# Designing an antibody Fv against a TusA-related sulfurtransferase

Target, a TusA-related sulfurtransferase from Proteinivoraceae: MRKLDARGLACPEPLLMFKRELDLGGSFQLTVDSNVAKENISRFCNSKGVKYQLEEEGAEYTFKVGS

Starting Fv, with heavy chain (HC) and light chain (LC) each numbered sequentially: VH: QVQLVQSGAELKKPGSSVKVSCKASGYTSTYYTMNWVKQAPGQGLEWIGRIITRFDETHYNQDFKDKATLTVDKSTNTAYMELSSLRSEDTAVYYCARGGPDDIYDWGQGTLVTVSS VL: DIQMTQSPSTLSASVGDRVTITCKASENIFGLLSWYQQKPGKAPKLLIYGATYLHTGVPSRFSGSGSGTDFTLTISSLQPDDFATYYCGQFADYPLTFGQGTKVEVK

In silico complex, binder last:
């Protein structure tokens, strides 16, 4: 499973990283430390029908896709 | 206590270049995104580009790709924007704006660049 | 490029008025939108980030709403300090773009 770290990044970078990994297919996870990034990756996934698991640890959010 | 302080106003002739600095203080994070924004007199805001310090990546608005060069000196926490081949259309206030998580941006005070013959 | 269109360009209002400013994106930007206030000779000041989050220190009379393509900044009861120009900015894709601004001035 590919593991991407988008912590400390301002929009649009976390969403663009997520989109690029999604286009590659297979399993990956991406971690953000922003409510804005978390909400907007979630909105993107919901709008596109992408299944994901979301884990919260403190102020960090990890999206897991394809697991 | 975070602060962005830009270099002072510049009066330049057409064809010359200018380098505007933006010094950050009070920040503890090592990763950030520094943006530059143009505001011509009486006009709105126009994004020039940004540098993403984690990746050493620069993204430019296509309209500024041949005009602006963005750099960062991490040892002094100072970002720079160089504008080349200055023309009267380049007369504007230029802002630096530092972004991090949640896209909360801190803005510098602005630097007036005046280009006149 | 994502075009941001603000309405109105100019708004005349009195202290105590409810003020509504809209911003429309040319494509879905989800909630990747911020609102800024700018007074003459000053840098823009962040009011709202992520479409709806009030930035620290901003009075609660300011609120943001919307998602997708249509966004609204509301000032519930205009105060003398609120006469300024307001900009929306999108952060969903490069290049980052702003609305053309809305000037709120004394009626």

All structures and binding outcomes here were computed, not measured.

## 1. HC 101 and LC 31

Swapping P to R at HC position 101 and G to Y at LC position 31 badly hurt predicted binding. In the parent (the starting Fv), HC P101 rested against target G8 and D33, and the LC G31 backbone hydrogen-bonded to target N40. The mutant could not be placed reliably, leaving the cause open.

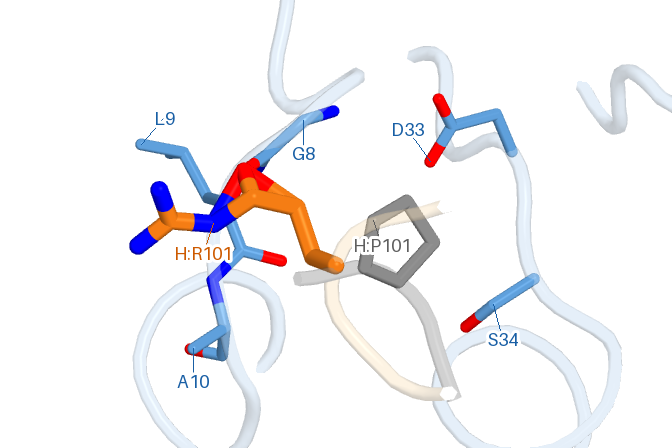
HC P to R at 101 near target G8, D33 and S34, with the old side chain gray, the new one orange and target residues blue. Throughout, dashed lines are the polar contacts of just the one model drawn; the text follows the consensus of the predictions, so the two can differ.

## 2. HC 52, LC 31 and LC 53

The mutant with I to R at HC position 52, G to A at LC 31 and Y to W at LC 53 showed poorer predicted binding. HC R52 turned a packing contact with target E13 into a salt bridge, and LC A31 kept the backbone bond to target N40. However, LC W53 lost tyrosine's hydrogen bond to target E39, and HC R50 and R54 lost backbone bonds to target C11 and D5. Those losses may have outweighed the added charge pairing.

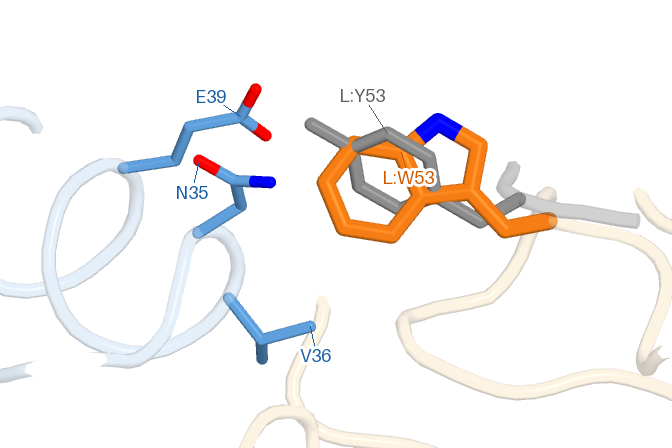
LC Y to W at 53 beside target N35, V36 and E39.

## 3. HC 52 and LC 96

With I to K at HC position 52 and L to V at LC 96, modelled binding was much weaker than the parent's. HC I52 had leaned on target E13, and LC L96 on target P12. Lysine looked a natural partner for glutamate, but no trustworthy complex emerged to explain the result.

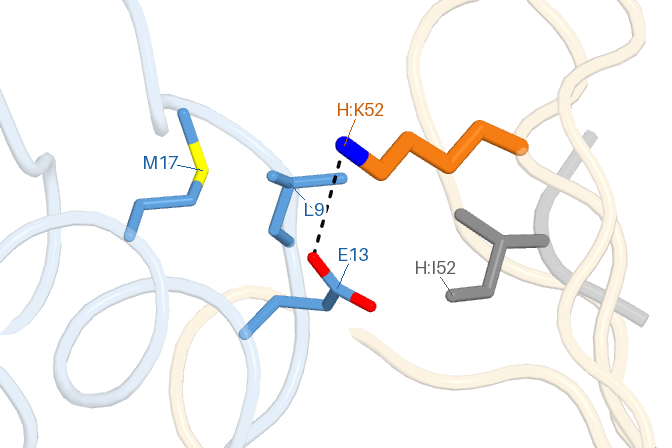
HC I to K at 52 near target L9, E13 and M17.

## 4. HC 100 and HC 102

Predicted affinity fell sharply for G to L at HC position 100 plus D to N at HC 102. HC G100 had skimmed target G8 to A10, while HC D102 hydrogen-bonded to target S34 and the N35 and V36 backbone. The mutant's placement was uncertain. Either added bulk or the lost carboxylate, a good acceptor for backbone amides, could have mattered.

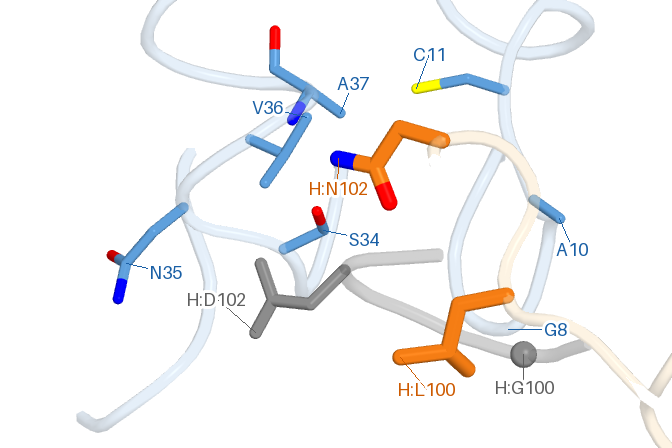
HC G to L at 100 and D to N at 102, overlaid on the parent's pose near target A10, S34 and V36.

## 5. HC 55 and LC 91

Binding-wise, F to W at HC position 55 with F to D at LC 91 was predicted to be severely impaired. The two phenylalanines had contacted target L9 and C11, respectively. No dependable model resulted, though burying a charge against target C11 would plausibly be costly.

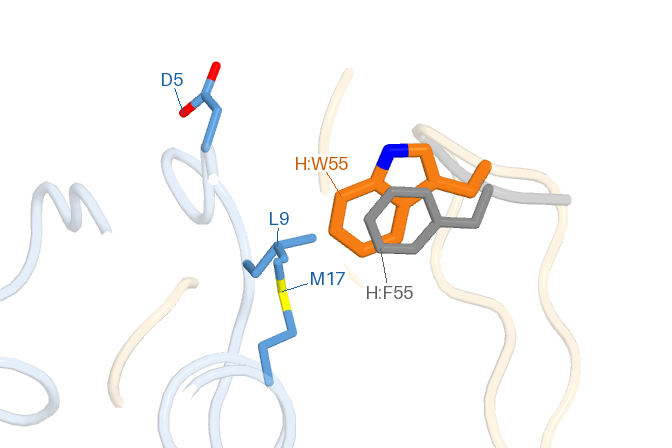
HC F to W at 55, overlaid on the parent's pose near target D5, L9 and M17.

## 6. LC 30 and LC 32

The mutant with F to I at LC position 30 and L to M at LC 32 was expected to bind more tightly than the parent. LC I30 kept contact with target R43 and F44 but gave up L15. LC M32 picked up target L15 while retaining C11 and N40, so its longer, flexible chain may have suited this patch. Although LC L96 lost target P12, this mutant became the parent.

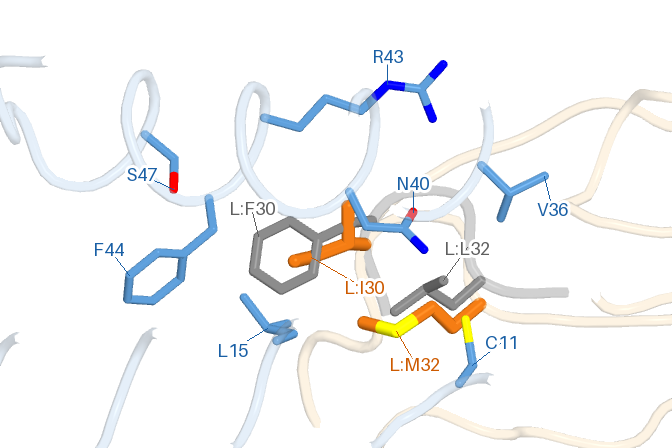
LC F to I at 30 and L to M at 32 among target C11, L15, N40, R43 and F44.

## 7. HC 100 and LC 92

Swapping G to Y at HC position 100 and A to I at LC 92 greatly hurt predicted binding. Both original residues had only grazed the target. HC Y100 remained marginal, LC I92 reached target L15, and HC Y105 gained a backbone bond to target C11. These gains did not explain the drop.

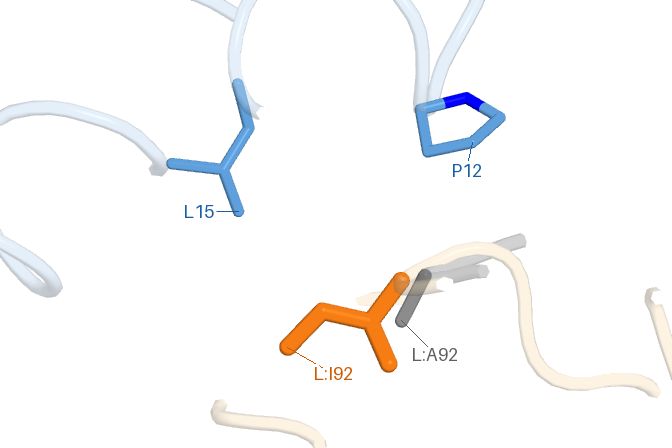
LC A to I at 92 beside target P12 and L15.

## 8. HC 50, HC 52 and LC 94

The mutant with R to I at HC position 50, I to Q at HC 52 and Y to I at LC 94 showed weaker modelled binding. HC Q52 still touched target E13, but the two isoleucines could not replace HC R50's hydrogen bond to the target C11 backbone or LC Y94's to target E13. The pose shifted, and despite a new salt bridge between HC E57 and target R20, HC F55 and P101 lost their packing. The missing hydrogen bonds may have helped set the Fv's orientation.

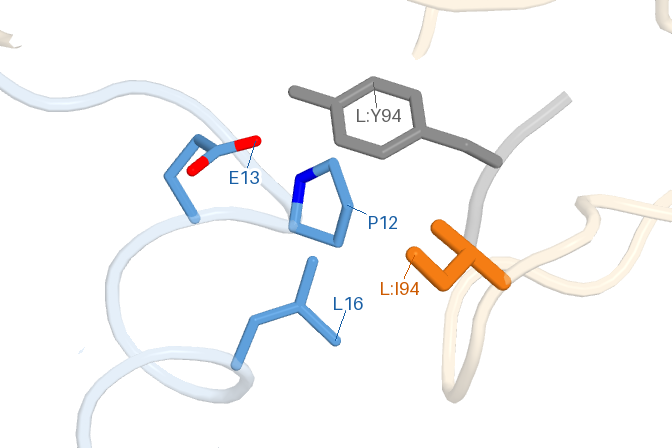
LC Y to I at 94 beside target P12, E13 and L16.

## 9. HC 31 and HC 100

With Y to Q at HC position 31 and G to I at HC 100, predicted binding was below the parent's. HC Y31 had lain against target G8, whereas glutamine found no lasting partner, and HC I100 merely brushed target A10. A flat ring probably suited the exposed glycine backbone better.

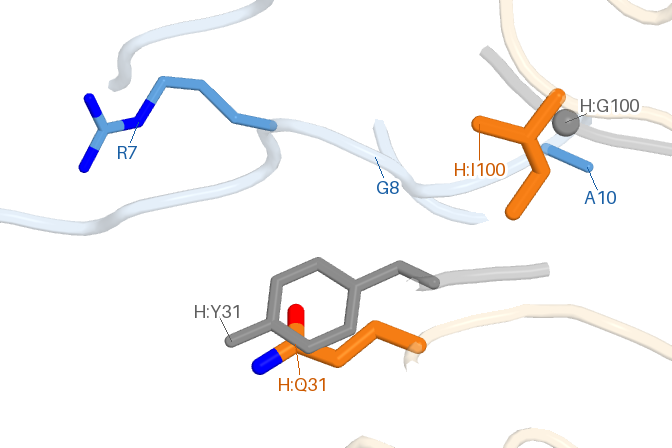
HC Y to Q at 31 and G to I at 100 near target R7, G8 and A10.

## 10. HC 100 and LC 94

Predicted affinity dropped steeply for G to F at HC position 100 plus Y to P at LC 94. HC G100 had hardly engaged the target, but LC Y94 had covered target P12, E13 and L16 and hydrogen-bonded to E13. Proline could not supply that bond, although without a reliable complex neither swap could be singled out.

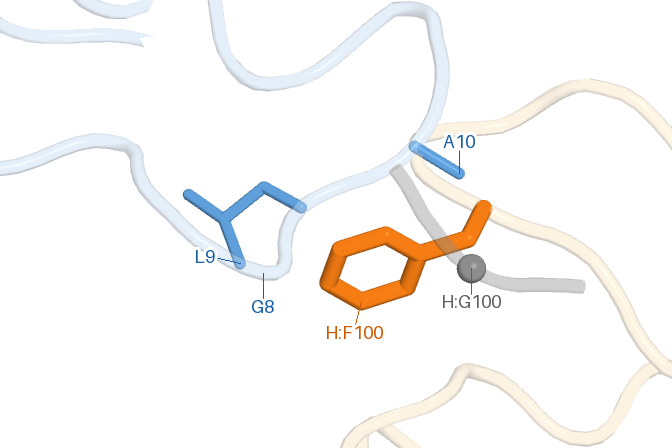
HC G to F at 100, overlaid on the parent's pose near target G8, L9 and A10.

## 11. HC 50 and HC 54

The mutant with R to W at HC position 50 and R to Q at HC 54 was heavily impaired in predicted binding. HC R50 had bonded to the target C11 backbone, while HC R54 salt-bridged target D5 and bonded to the D5 and R7 backbone. The mutant had no convincing placement, perhaps because both arginines were anchors.

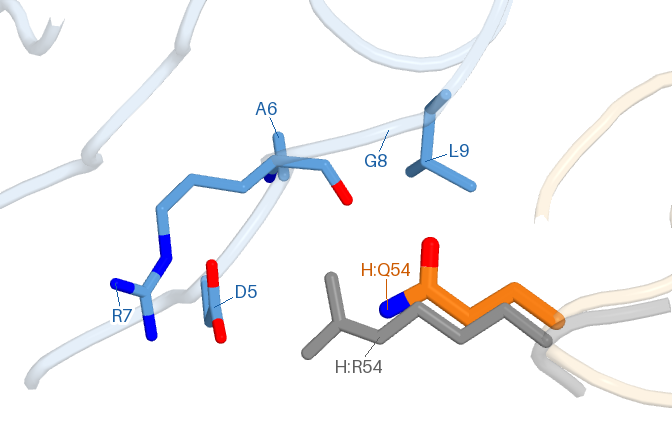
HC R to Q at 54 beside target D5, R7 and L9.

## 12. HC 100 and HC 102

The mutant with G to R at HC position 100 and D to S at HC 102 was expected to bind far less tightly. In this parent both sites made only glancing contacts, HC G100 with target L9 and A10, and HC D102 with target S34 and V36. The unreliable model offered no explanation.

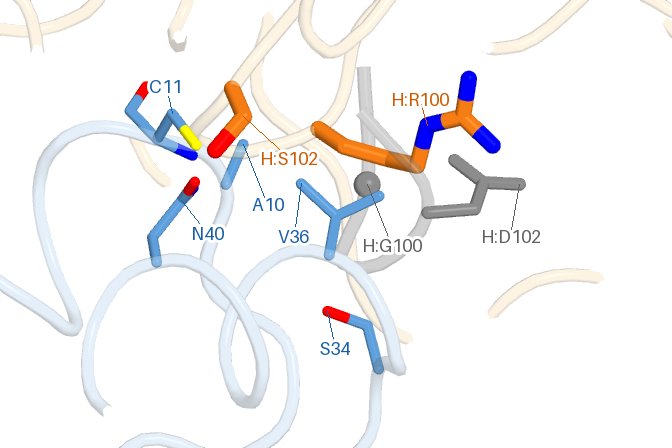
HC G to R at 100 and D to S at 102, overlaid on the parent's pose near target A10, S34 and V36.

## 13. HC 52 and HC 102

Swapping I to Y at HC position 52 and D to S at HC 102 hurt computed binding considerably. HC Y52 added hydrogen bonds to target E13 and the A10 backbone, and HC S102 settled against target V36. Meanwhile, HC R54 lost its grip on target D5, including the salt bridge. As with HC R52, a larger residue here may have disturbed its neighbour.

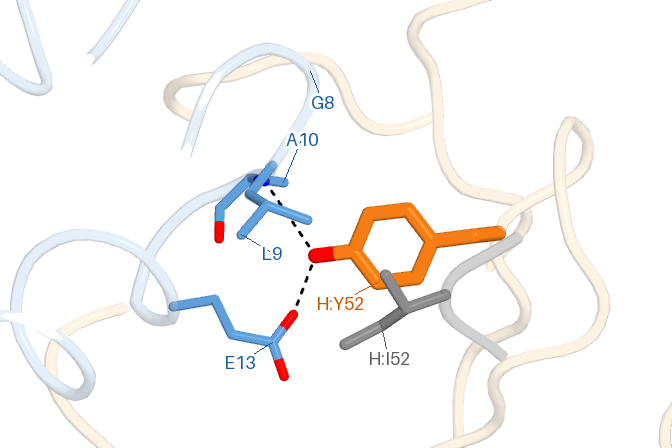
HC I to Y at 52 among target L9, A10 and E13.

## 14. HC 105 and LC 92

The mutant with Y to T at HC position 105 and A to G at LC 92 showed poorer predicted binding. HC T105 lost tyrosine's light touch on target A10 and C11, and LC G92 still only grazed target P12. Elsewhere, HC D103 and R54 lost backbone bonds to target C11 and R7, suggesting that these peripheral residues supported the binding loops.

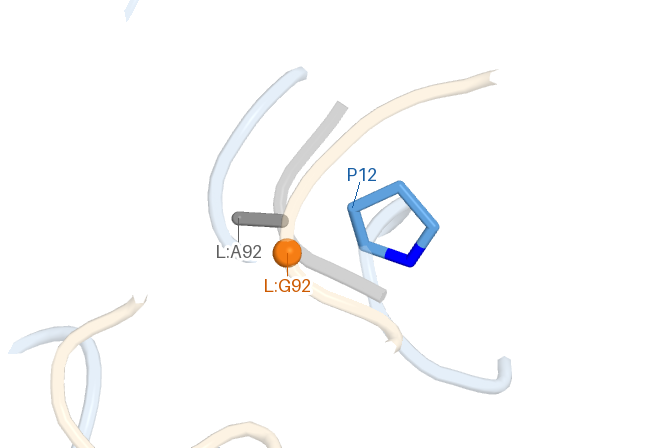
LC A to G at 92 beside target P12.

## 15. HC 50, LC 53 and LC 91

With R to W at HC position 50, Y to L at LC 53 and F to T at LC 91, modelled binding was far weaker than the parent's. HC W50 traded the target C11 backbone bond for contact with P12, and LC L53 lost the hydrogen bond to target E39. LC T91 still touched target C11, so the two missing bonds were the likelier cause.

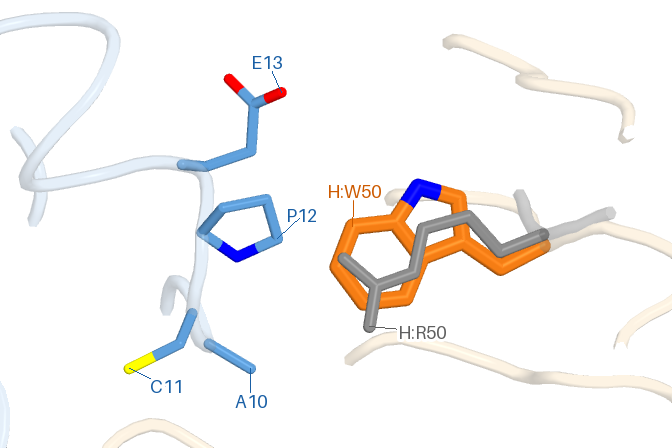
HC R to W at 50 near target C11, P12 and E13.

## 16. LC 30 and LC 91

Predicted affinity rose for I to Y at LC position 30 plus F to Q at LC 91. LC Y30 added target L15 to the R43 and F44 contacts and made a backbone hydrogen bond with R43, so a broad ring may have fitted well beside LC M32. LC Q91 kept contact with target C11, and LC Y53 gained a bond to target N35. This mutant became the parent.

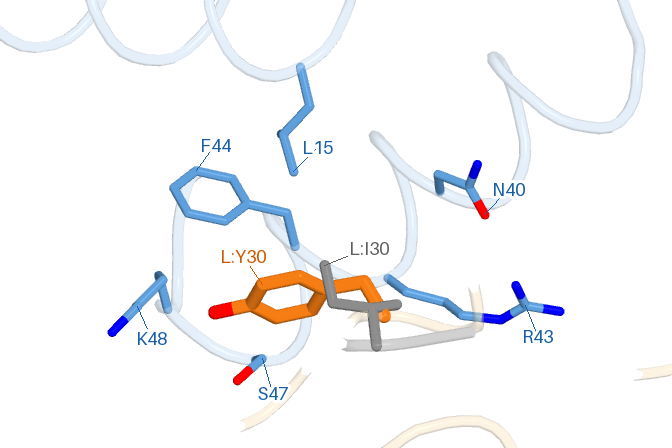
LC I to Y at 30 against target L15, R43 and F44.

## 17. HC 100, HC 101 and LC 52

The mutant with G to T at HC position 100, P to K at HC 101 and T to S at LC 52 had improved predicted binding. HC K101 kept proline's contact with target G8 and its backbone bond to S34, and also reached target D33, whose acid may have favored lysine. HC T100 only brushed target A10, and LC 52 stayed out of contact. LC G31 regained its bond to target N40, while the two bonds added in mutant 16 disappeared. No swap was tested alone, and all three were kept.

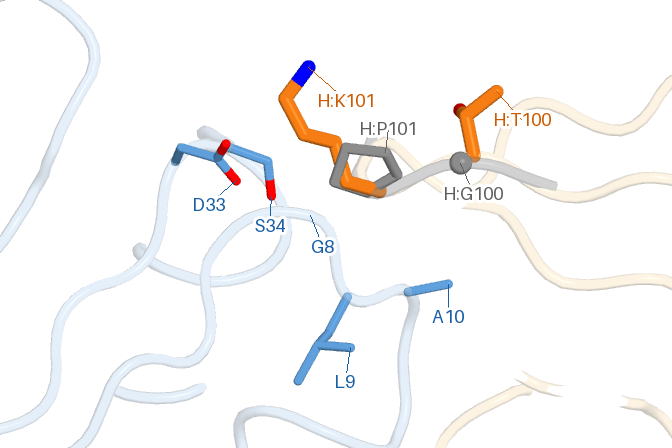
HC G to T at 100 and P to K at 101 near target G8, A10, D33 and S34.

## What this target wants from a binder

Mutant 17 was best overall, with a confident model and far better predicted binding than the start. It carried HC T100 and K101, and LC Y30, M32, S52 and Q91.

Final sequence: VH: QVQLVQSGAELKKPGSSVKVSCKASGYTSTYYTMNWVKQAPGQGLEWIGRIITRFDETHYNQDFKDKATLTVDKSTNTAYMELSSLRSEDTAVYYCARGTKDDIYDWGQGTLVTVSS VL: DIQMTQSPSTLSASVGDRVTITCKASENIYGMLSWYQQKPGKAPKLLIYGASYLHTGVPSRFSGSGSGTDFTLTISSLQPDDFATYYCGQQADYPLTFGQGTKVEVK

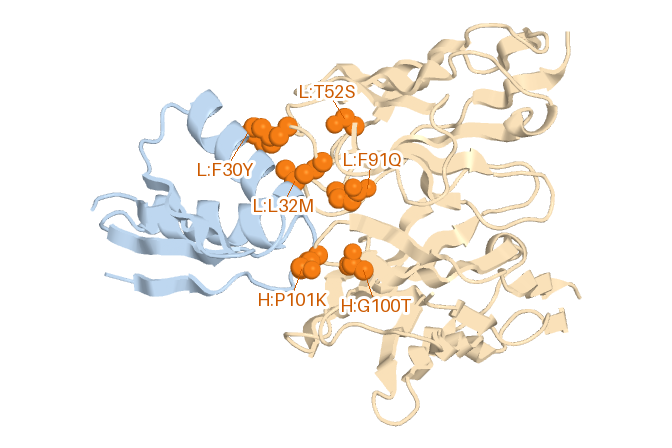
The whole final complex, with the target pale blue, the Fv pale orange and side chains changed from the start as orange spheres.

The predictions favored polar anchors along the target's D5 to C11 stretch: HC R54 for D5, and HC R50 and D103 for the C11 backbone. They favored tyrosines at LC 94 and LC 53, which both packed and hydrogen-bonded, at target E13 and E39 respectively. Rings at HC 31 and HC 55 covered target G8 and L9, LC Y30 covered target L15, R43 and F44, and flexible LC M32 and Q91 met target C11. Lysine at HC 101 lay beside target D33.

The predictions argued against replacing the anchoring arginines or the two hydrogen-bonding tyrosines, changing HC I52 or D102, and putting anything larger than threonine at HC 100. Every mutant combined swaps, so these preferences remain inferences, but new contacts repeatedly failed to help when established hydrogen bonds were lost.